# Mutating a minibinder against a LytTR-type domain

A phenylalanine stands out on one helix of the target, in a site that also takes in a strand edge and several loops. The target is an HTH LytTR-type domain-containing protein from Bacillota, and the sequence shown may be a single domain of it.

Target sequence: MRLGLVCNNNNREELLGKFKSLGVEVYRNADLYIVEEGLHDGFMPCIVFHPNHLNDLLEVVRLFSMKTATSKIVGFLNEEYHVINHEDILYFEAVDSSVWCHTGTEVYRLKDKLYQLEERLPSDRFIKVSRSFIVHIDSVTRIIPWFNRRLLLKFEQSKKEVEVSKNYVGHFKEFLGMR

Starting minibinder, 70 residues: GFRFIYRVPDENGRLIEPEIPLDREEAILVALDLKYGPRLPEYVGPEVAREFREWFPRKMEEAYEEAKRR

Folding the sequences together gives this model.
Amino acid sequence: MRLGLVCNNNNREELLGKFKSLGVEVYRNADLYIVEEGLHDGFMPCIVFHPNHLNDLLEVVRLFSMKTATSKIVGFLNEEYHVINHEDILYFEAVDSSVWCHTGTEVYRLKDKLYQLEERLPSDRFIKVSRSFIVHIDSVTRIIPWFNRRLLLKFEQSKKEVEVSKNYVGHFKEFLGMR
Amino acid sequence: GFRFIYRVPDENGRLIEPEIPLDREEAILVALDLKYGPRLPEYVGPEVAREFREWFPRKMEEAYEEAKRR
């Protein structure tokens, strides 16, 4: 999807600079135009913004970023937000409409969806093993063949277990260089 | 706030430009829907996607009818 920018010429260079710093590419011919108030003629479909609400606009525009985010994982536990280091994570689990981050000691609720985590996390360290689980491979200590062509994953210093579903086993083995 | 504007012919072929006012959260949902289309439930969850898919067409219809009167 291509994003266009239509704004006052006096402000264009500044706005392009802000979009570039967010990792957002701008095209002359686009599928959606971001348009300054009063300038939308001929540029449709569009989202019209007022310059007084630039910060809110940048939040919308960030969704079109080409940058790989290396942001910290932030989870909710005991009515507080916690910054979670990747090294402490065993896996993520989607249950109902919520996503949970499991460490060896705690379970945190996230605002992220699994697809968002998959896009943000290092793909060489975090792998989806079913529709509901993303696993931190460095935390897995044992891989046990399981009935019906599945795998069971065990973690260091934890009783927690995660199943690699049948449809993901091939991908999981390829990821690890297993036969 | 924001406004989402699109162009469409009315029943007489006249091009009209319906407008939907959006707050920040609504603009985010519209942008996600435009980017991901049928995959929207994967990004916001099935319940939010269902609510958006009831809300947004209603807003588009209201904006269309209002644009016809202008």

Every structure and every change in binding described here is a prediction, and none has been measured. Each variant is made from, and compared with, the parent, meaning the best design up to that point.

## I28V

What happens when I28, in the binder's first helix, is shortened to valine?

Predicted affinity increases greatly, and this variant becomes the parent. I28 rests against target L63, whereas V28 meets both V60 and L63. The binder shifts, bringing its F2 and A27 onto target V60 and its R24 against target E59, while its G1, L32 and L34 lose contact with target H53, L63 and M1, respectively. The smaller hydrophobic side chain probably lets the helices sit together more snugly.

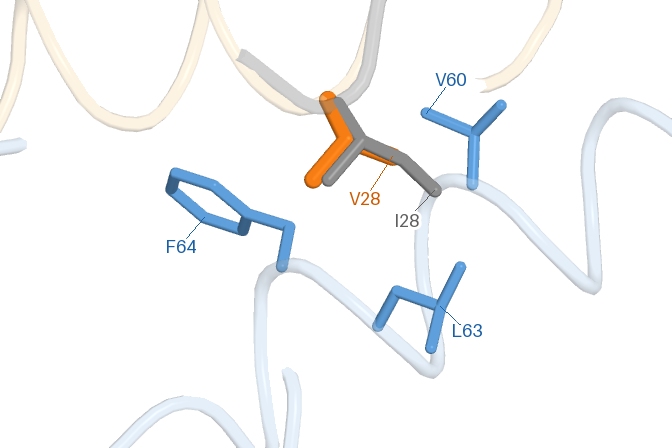
I28V near target V60, L63 and F64, with the old binder laid onto the new pose, the old side chain gray, the new one orange and target residues blue. Dashes in these pictures mark polar contacts in a single prediction; the text goes by what most predictions agree on, which may be fewer bonds.

## E17T

Does it matter if the binder's loop residue E17 becomes threonine?

Predicted affinity is about the same, so the parent stays. Both side chains lie against target M44, which suggests that this contact needs neither the length nor the charge of glutamate.

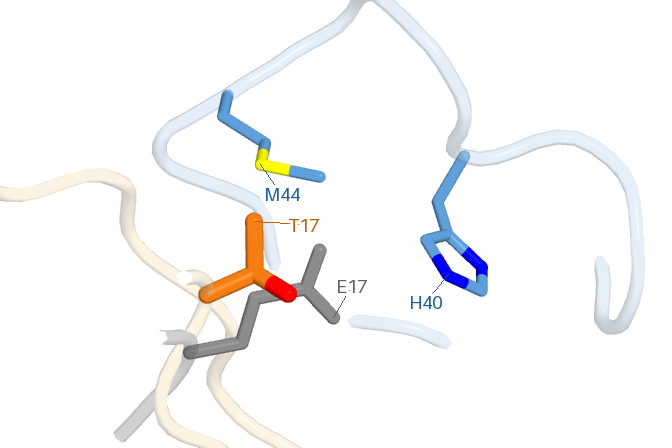
E17T beside target H40 and M44.

## R39V

How does valine fare in place of R39, in a binder loop?

It underperforms in silico and is dropped. R39 touches target P122 and forms a salt bridge with D124, while V39 makes no lasting contact. Binder E42 also leaves target R120. Losing the salt bridge is a plausible cause, since a short, uncharged side chain cannot replace it.

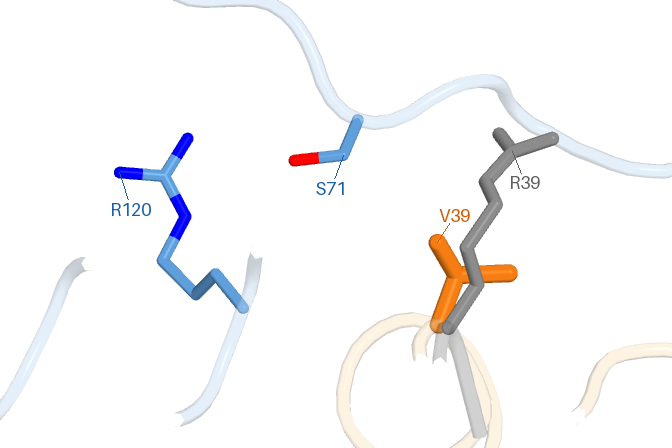
R39V with target S71 and R120, the old binder superimposed on the new pose.

## G45H

What does histidine do at the binder's loop position G45?

It leaves predicted affinity essentially unchanged and is not kept. Neither residue has a steady partner on the target. Binder E42 and Y43 lose their respective contacts with target R120 and T68, at no apparent cost.

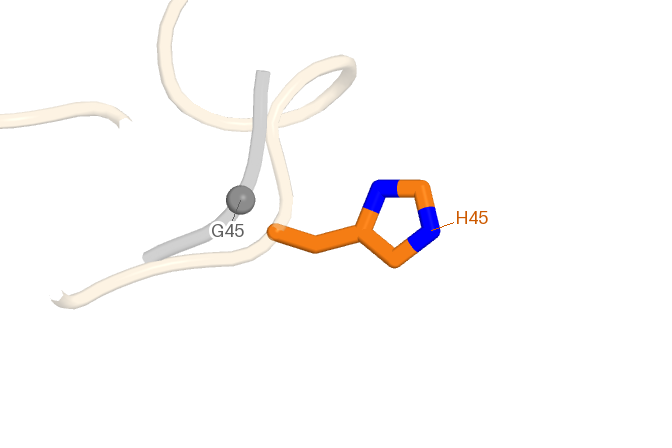
G45H, with the old binder laid onto the new pose and no target residue near enough to draw.

## F2R

What follows from putting arginine at F2, in the binder's first strand?

Predicted affinity is far lower, and F2 stays. Its ring sits among target I47, F49, D56, L57 and V60, a largely hydrophobic patch between strand and helix. The variant cannot be placed reliably on the target, so its contacts are unknown. Burying a charge here is probably costly, even with target D56 nearby.

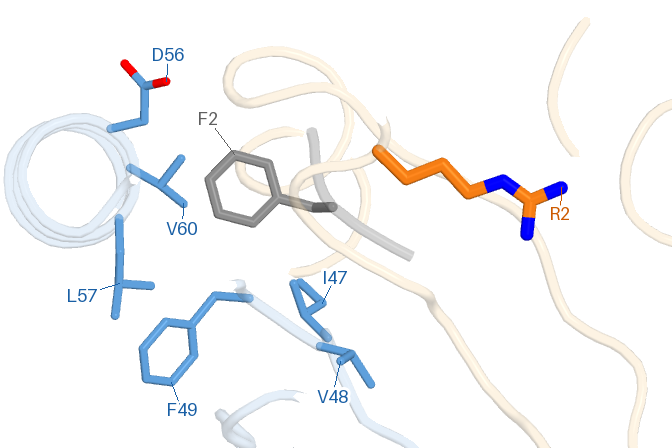
F2R laid onto the parent's pose, among target I47, F49, D56, L57 and V60.

## K35E

What comes of reversing the charge at K35, in the binder's first helix?

The variant outperforms the parent in silico and replaces it. Like the lysine, E35 lies against target M1 and F64, the helix phenylalanine, but it adds a hydrogen bond to the M1 backbone. A carboxylate can accept such a bond, as lysine's amine cannot, which may explain the gain. Binder L34 also regains target M1, and binder Y36 hydrogen-bonds to the backbone of target K67. Binder E42 and Y43 part from target R120 and T68.

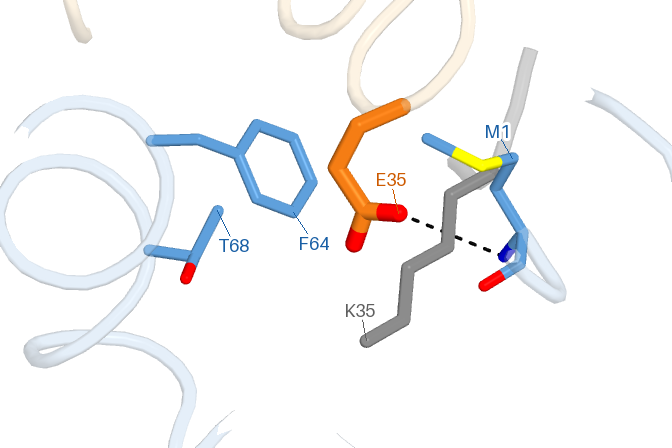
K35E next to target M1, F64 and T68.

## R24P

How does the binder's first helix respond to proline at R24?

Predicted affinity holds roughly level, and the parent is retained. R24 forms a salt bridge with target D56 and leans on E59 and V60, whereas P24 only grazes V60. The contacts do not explain why that loss costs so little, though proline is often tolerated near the start of a helix.

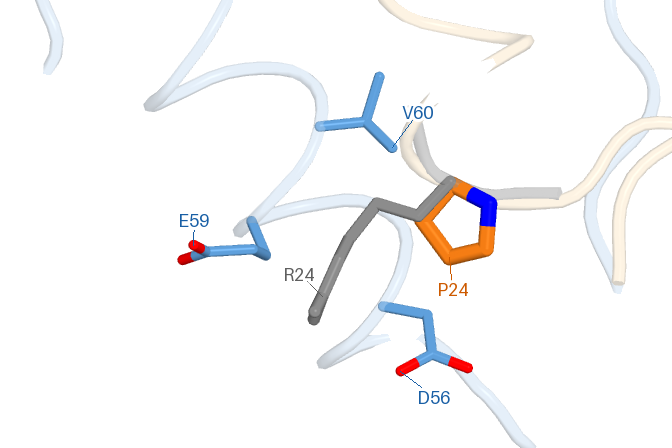
R24P with target D56, E59 and V60.

## F4D

What if F4, in the binder's first strand, becomes aspartate?

Predicted affinity decreases sharply, so F4 is kept. The ring lies against target P45, while D4 just brushes C46 and I47. Binder Y6 picks up the P45 contact without making up the difference. The likely problem is that a small, charged group replaces a broad nonpolar surface next to the paired strands.

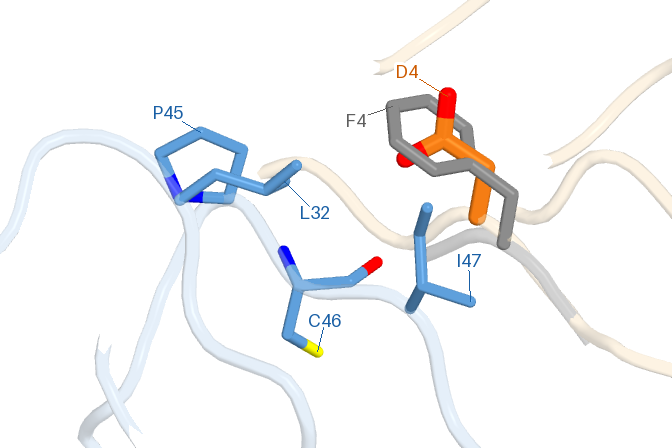
F4D near target L32, P45, C46 and I47.

## F2M+R39I

How does the binder do with methionine at strand position 2 and isoleucine at loop position 39?

It underperforms in silico by a wide margin, and neither mutation is carried forward. M2 reaches the same target residues as F2, while I39 touches target V74 where R39 touched P122. The pose shifts: binder R7 loses its salt bridge with target D41, and binder R24 and A27 leave target V60. New contacts, including a salt bridge from binder R24 to target E59, do not compensate. Flexible methionine may fill the patch less well than a flat ring, but the effects of the two mutations cannot be separated.

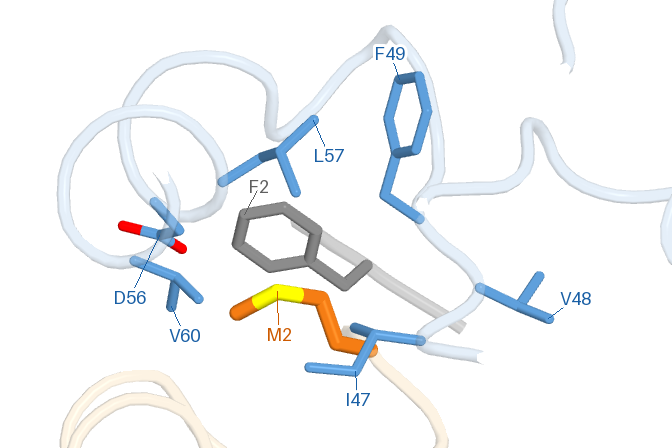
F2M among target I47, F49, D56, L57 and V60.

## A31M+Y36N

What results from methionine at A31, in the binder's first helix, together with asparagine at Y36, in the following loop?

Predicted affinity is higher, and both mutations enter the parent. A31 touches only target F64, whereas M31 also reaches L3, I34 and I47 on the target's strands. N36 lies against target P122, giving up the tyrosine's hydrogen bond to the K67 backbone and its contact with T68. Binder Y43 now meets those two residues. Filling hydrophobic space with methionine is a reasonable explanation, but neither mutation is tested alone, so the credit belongs to the pair.

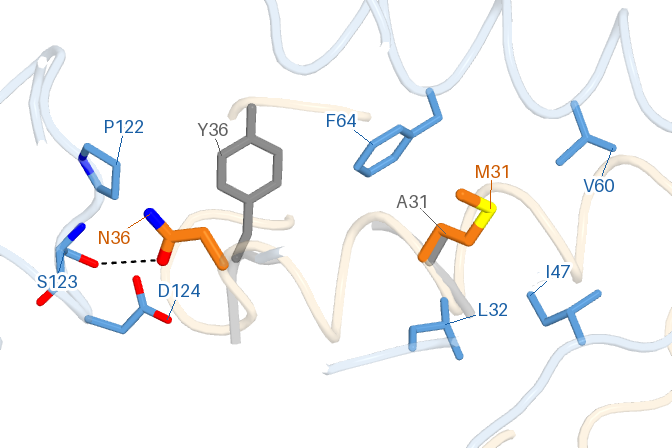
A31M+Y36N with target L32, I47, V60, F64 and P122 to D124.

## F2H+R39S

What is the effect of histidine at the binder's strand residue F2, combined with serine at its loop residue R39?

There is a large decrease in predicted affinity, and the parent stands. In the parent, F2 occupies its hydrophobic patch, while R39 hydrogen-bonds to the backbone of target L121 and touches S123. No dependable arrangement emerges for the variant. Histidine's smaller, more polar ring may suit the patch poorly, although this variant alone cannot assign the loss to either mutation.

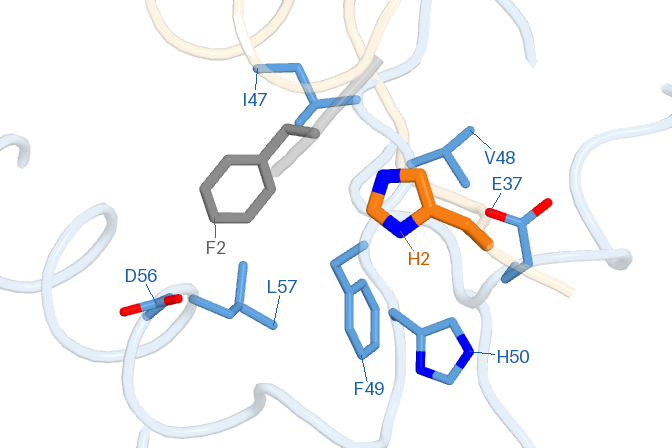
F2H superimposed on the parent's pose, near target I47, F49, D56 and L57.

## E35D+R39S

And if R39S is paired with aspartate at E35, in the binder's first helix?

The variant is on a par with the parent in silico and is not adopted. D35 keeps the hydrogen bond to the target M1 backbone and the contacts with M1 and F64, but loses T68. S39 has no steady contact, so the links to target L121 and S123 disappear. This points toward F2H as the main liability in the previous variant. R39 may matter less here than when valine replaced it, because this parent already lacks the salt bridge to target D124.

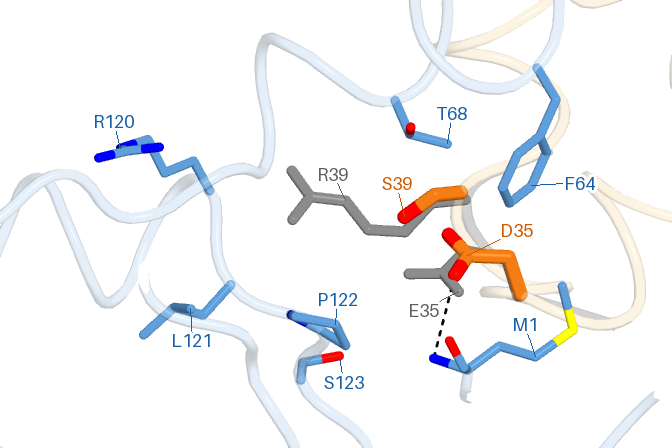
E35D+R39S with target M1, F64, T68 and R120 to S123.

## R3Y

What changes when tyrosine replaces R3 in the binder's first strand?

Predicted affinity hardly moves, and R3 remains. Tyrosine gives up the salt bridge with target E37 and the side-chain contact with V48, but preserves the backbone hydrogen bond to V48. Strand pairing seems to count for more here than the arginine side chain.

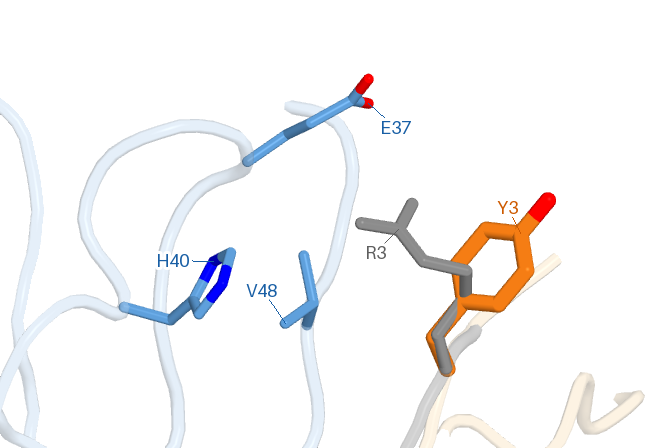
R3Y beside target E37, H40 and V48.

## L34Q

How does glutamine compare with L34 in the binder's first helix?

The two perform about equally in silico, so the parent is unchanged. Leucine touches target M1 and L32, and glutamine keeps only target L32. Its methylene groups may supply enough nonpolar surface for this position.

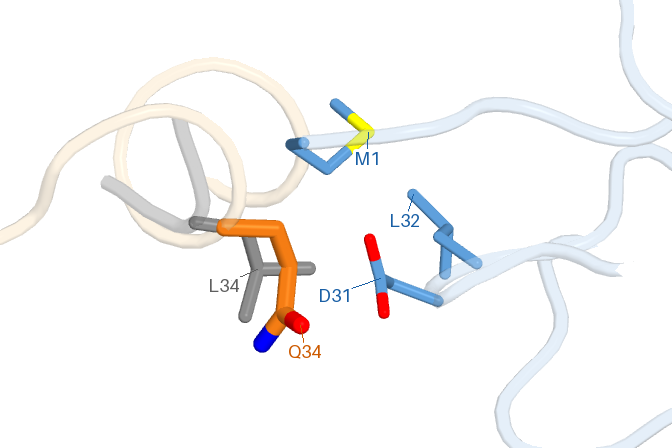
L34Q near target M1, D31 and L32.

## A27P

What does proline do at A27, in the binder's first helix?

Predicted affinity is much lower, and the mutation is discarded. A27 sits against target V60, while the variant yields no trustworthy model of the complex. Position 27 lies about a turn farther into the helix than position 24, where proline was tolerated, so its missing backbone hydrogen bond probably disturbs the helix more.

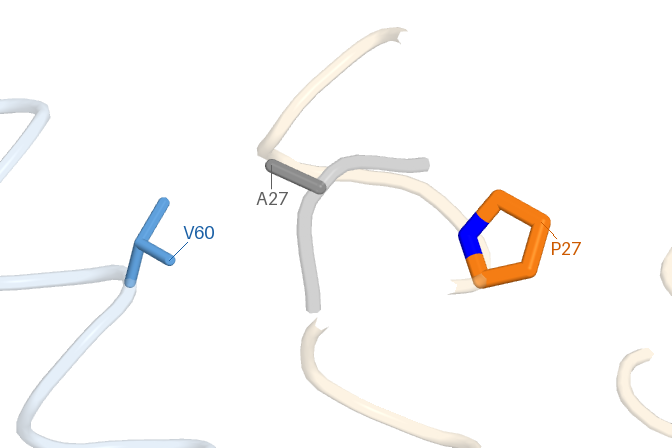
A27P laid onto the parent's pose, next to target V60.

## I28V+A31M+E35 and N36 together

The best design overall carries I28V+A31M+K35E+Y36N. Its predicted affinity is far higher than that of the starting design, and its interface is modelled with confidence.

Final sequence: GFRFIYRVPDENGRLIEPEIPLDREEAVLVMLDLENGPRLPEYVGPEVAREFREWFPRKMEEAYEEAKRR

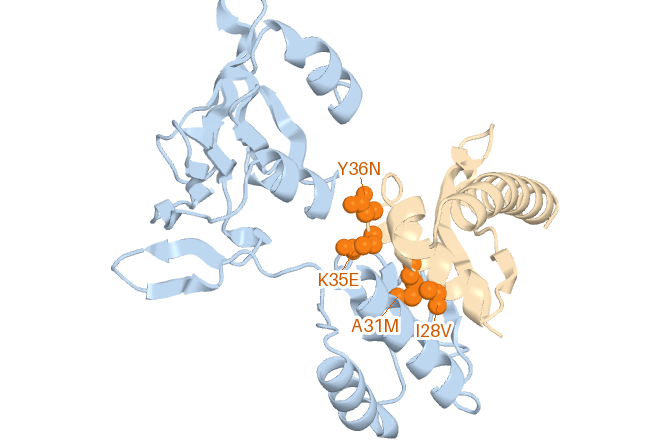
The whole final complex, with the target pale blue, the binder pale orange and the side chains that differ from the start as orange spheres.

## What does this target want from a binder?

The predictions favor a strand and a helix that together cover the target's hydrophobic surface. In the strand, binder positions 3 and 5 pair through their backbones with target V48 and C46. Phenylalanine is preferred at position 2, against target I47, F49, L57 and V60, and at position 4, against target P45.

In the binder's helix, the favored combination is alanine at 27 and valine at 28 against target V60, with an acidic residue at 35 bonding to the backbone of target M1. A long hydrophobic methionine at 31, beside target F64, is favored in company with asparagine at 36.

Binder positions 3, 17, 24, 34 and 45 tolerate the substitutions tried, and arginine at 39 appears most useful when it reaches target D124. The predictions argue against charge at positions 2 and 4, proline at 27 and the bulkier isoleucine at 28. They also caution against methionine or histidine at position 2, though each was tested only alongside a second mutation.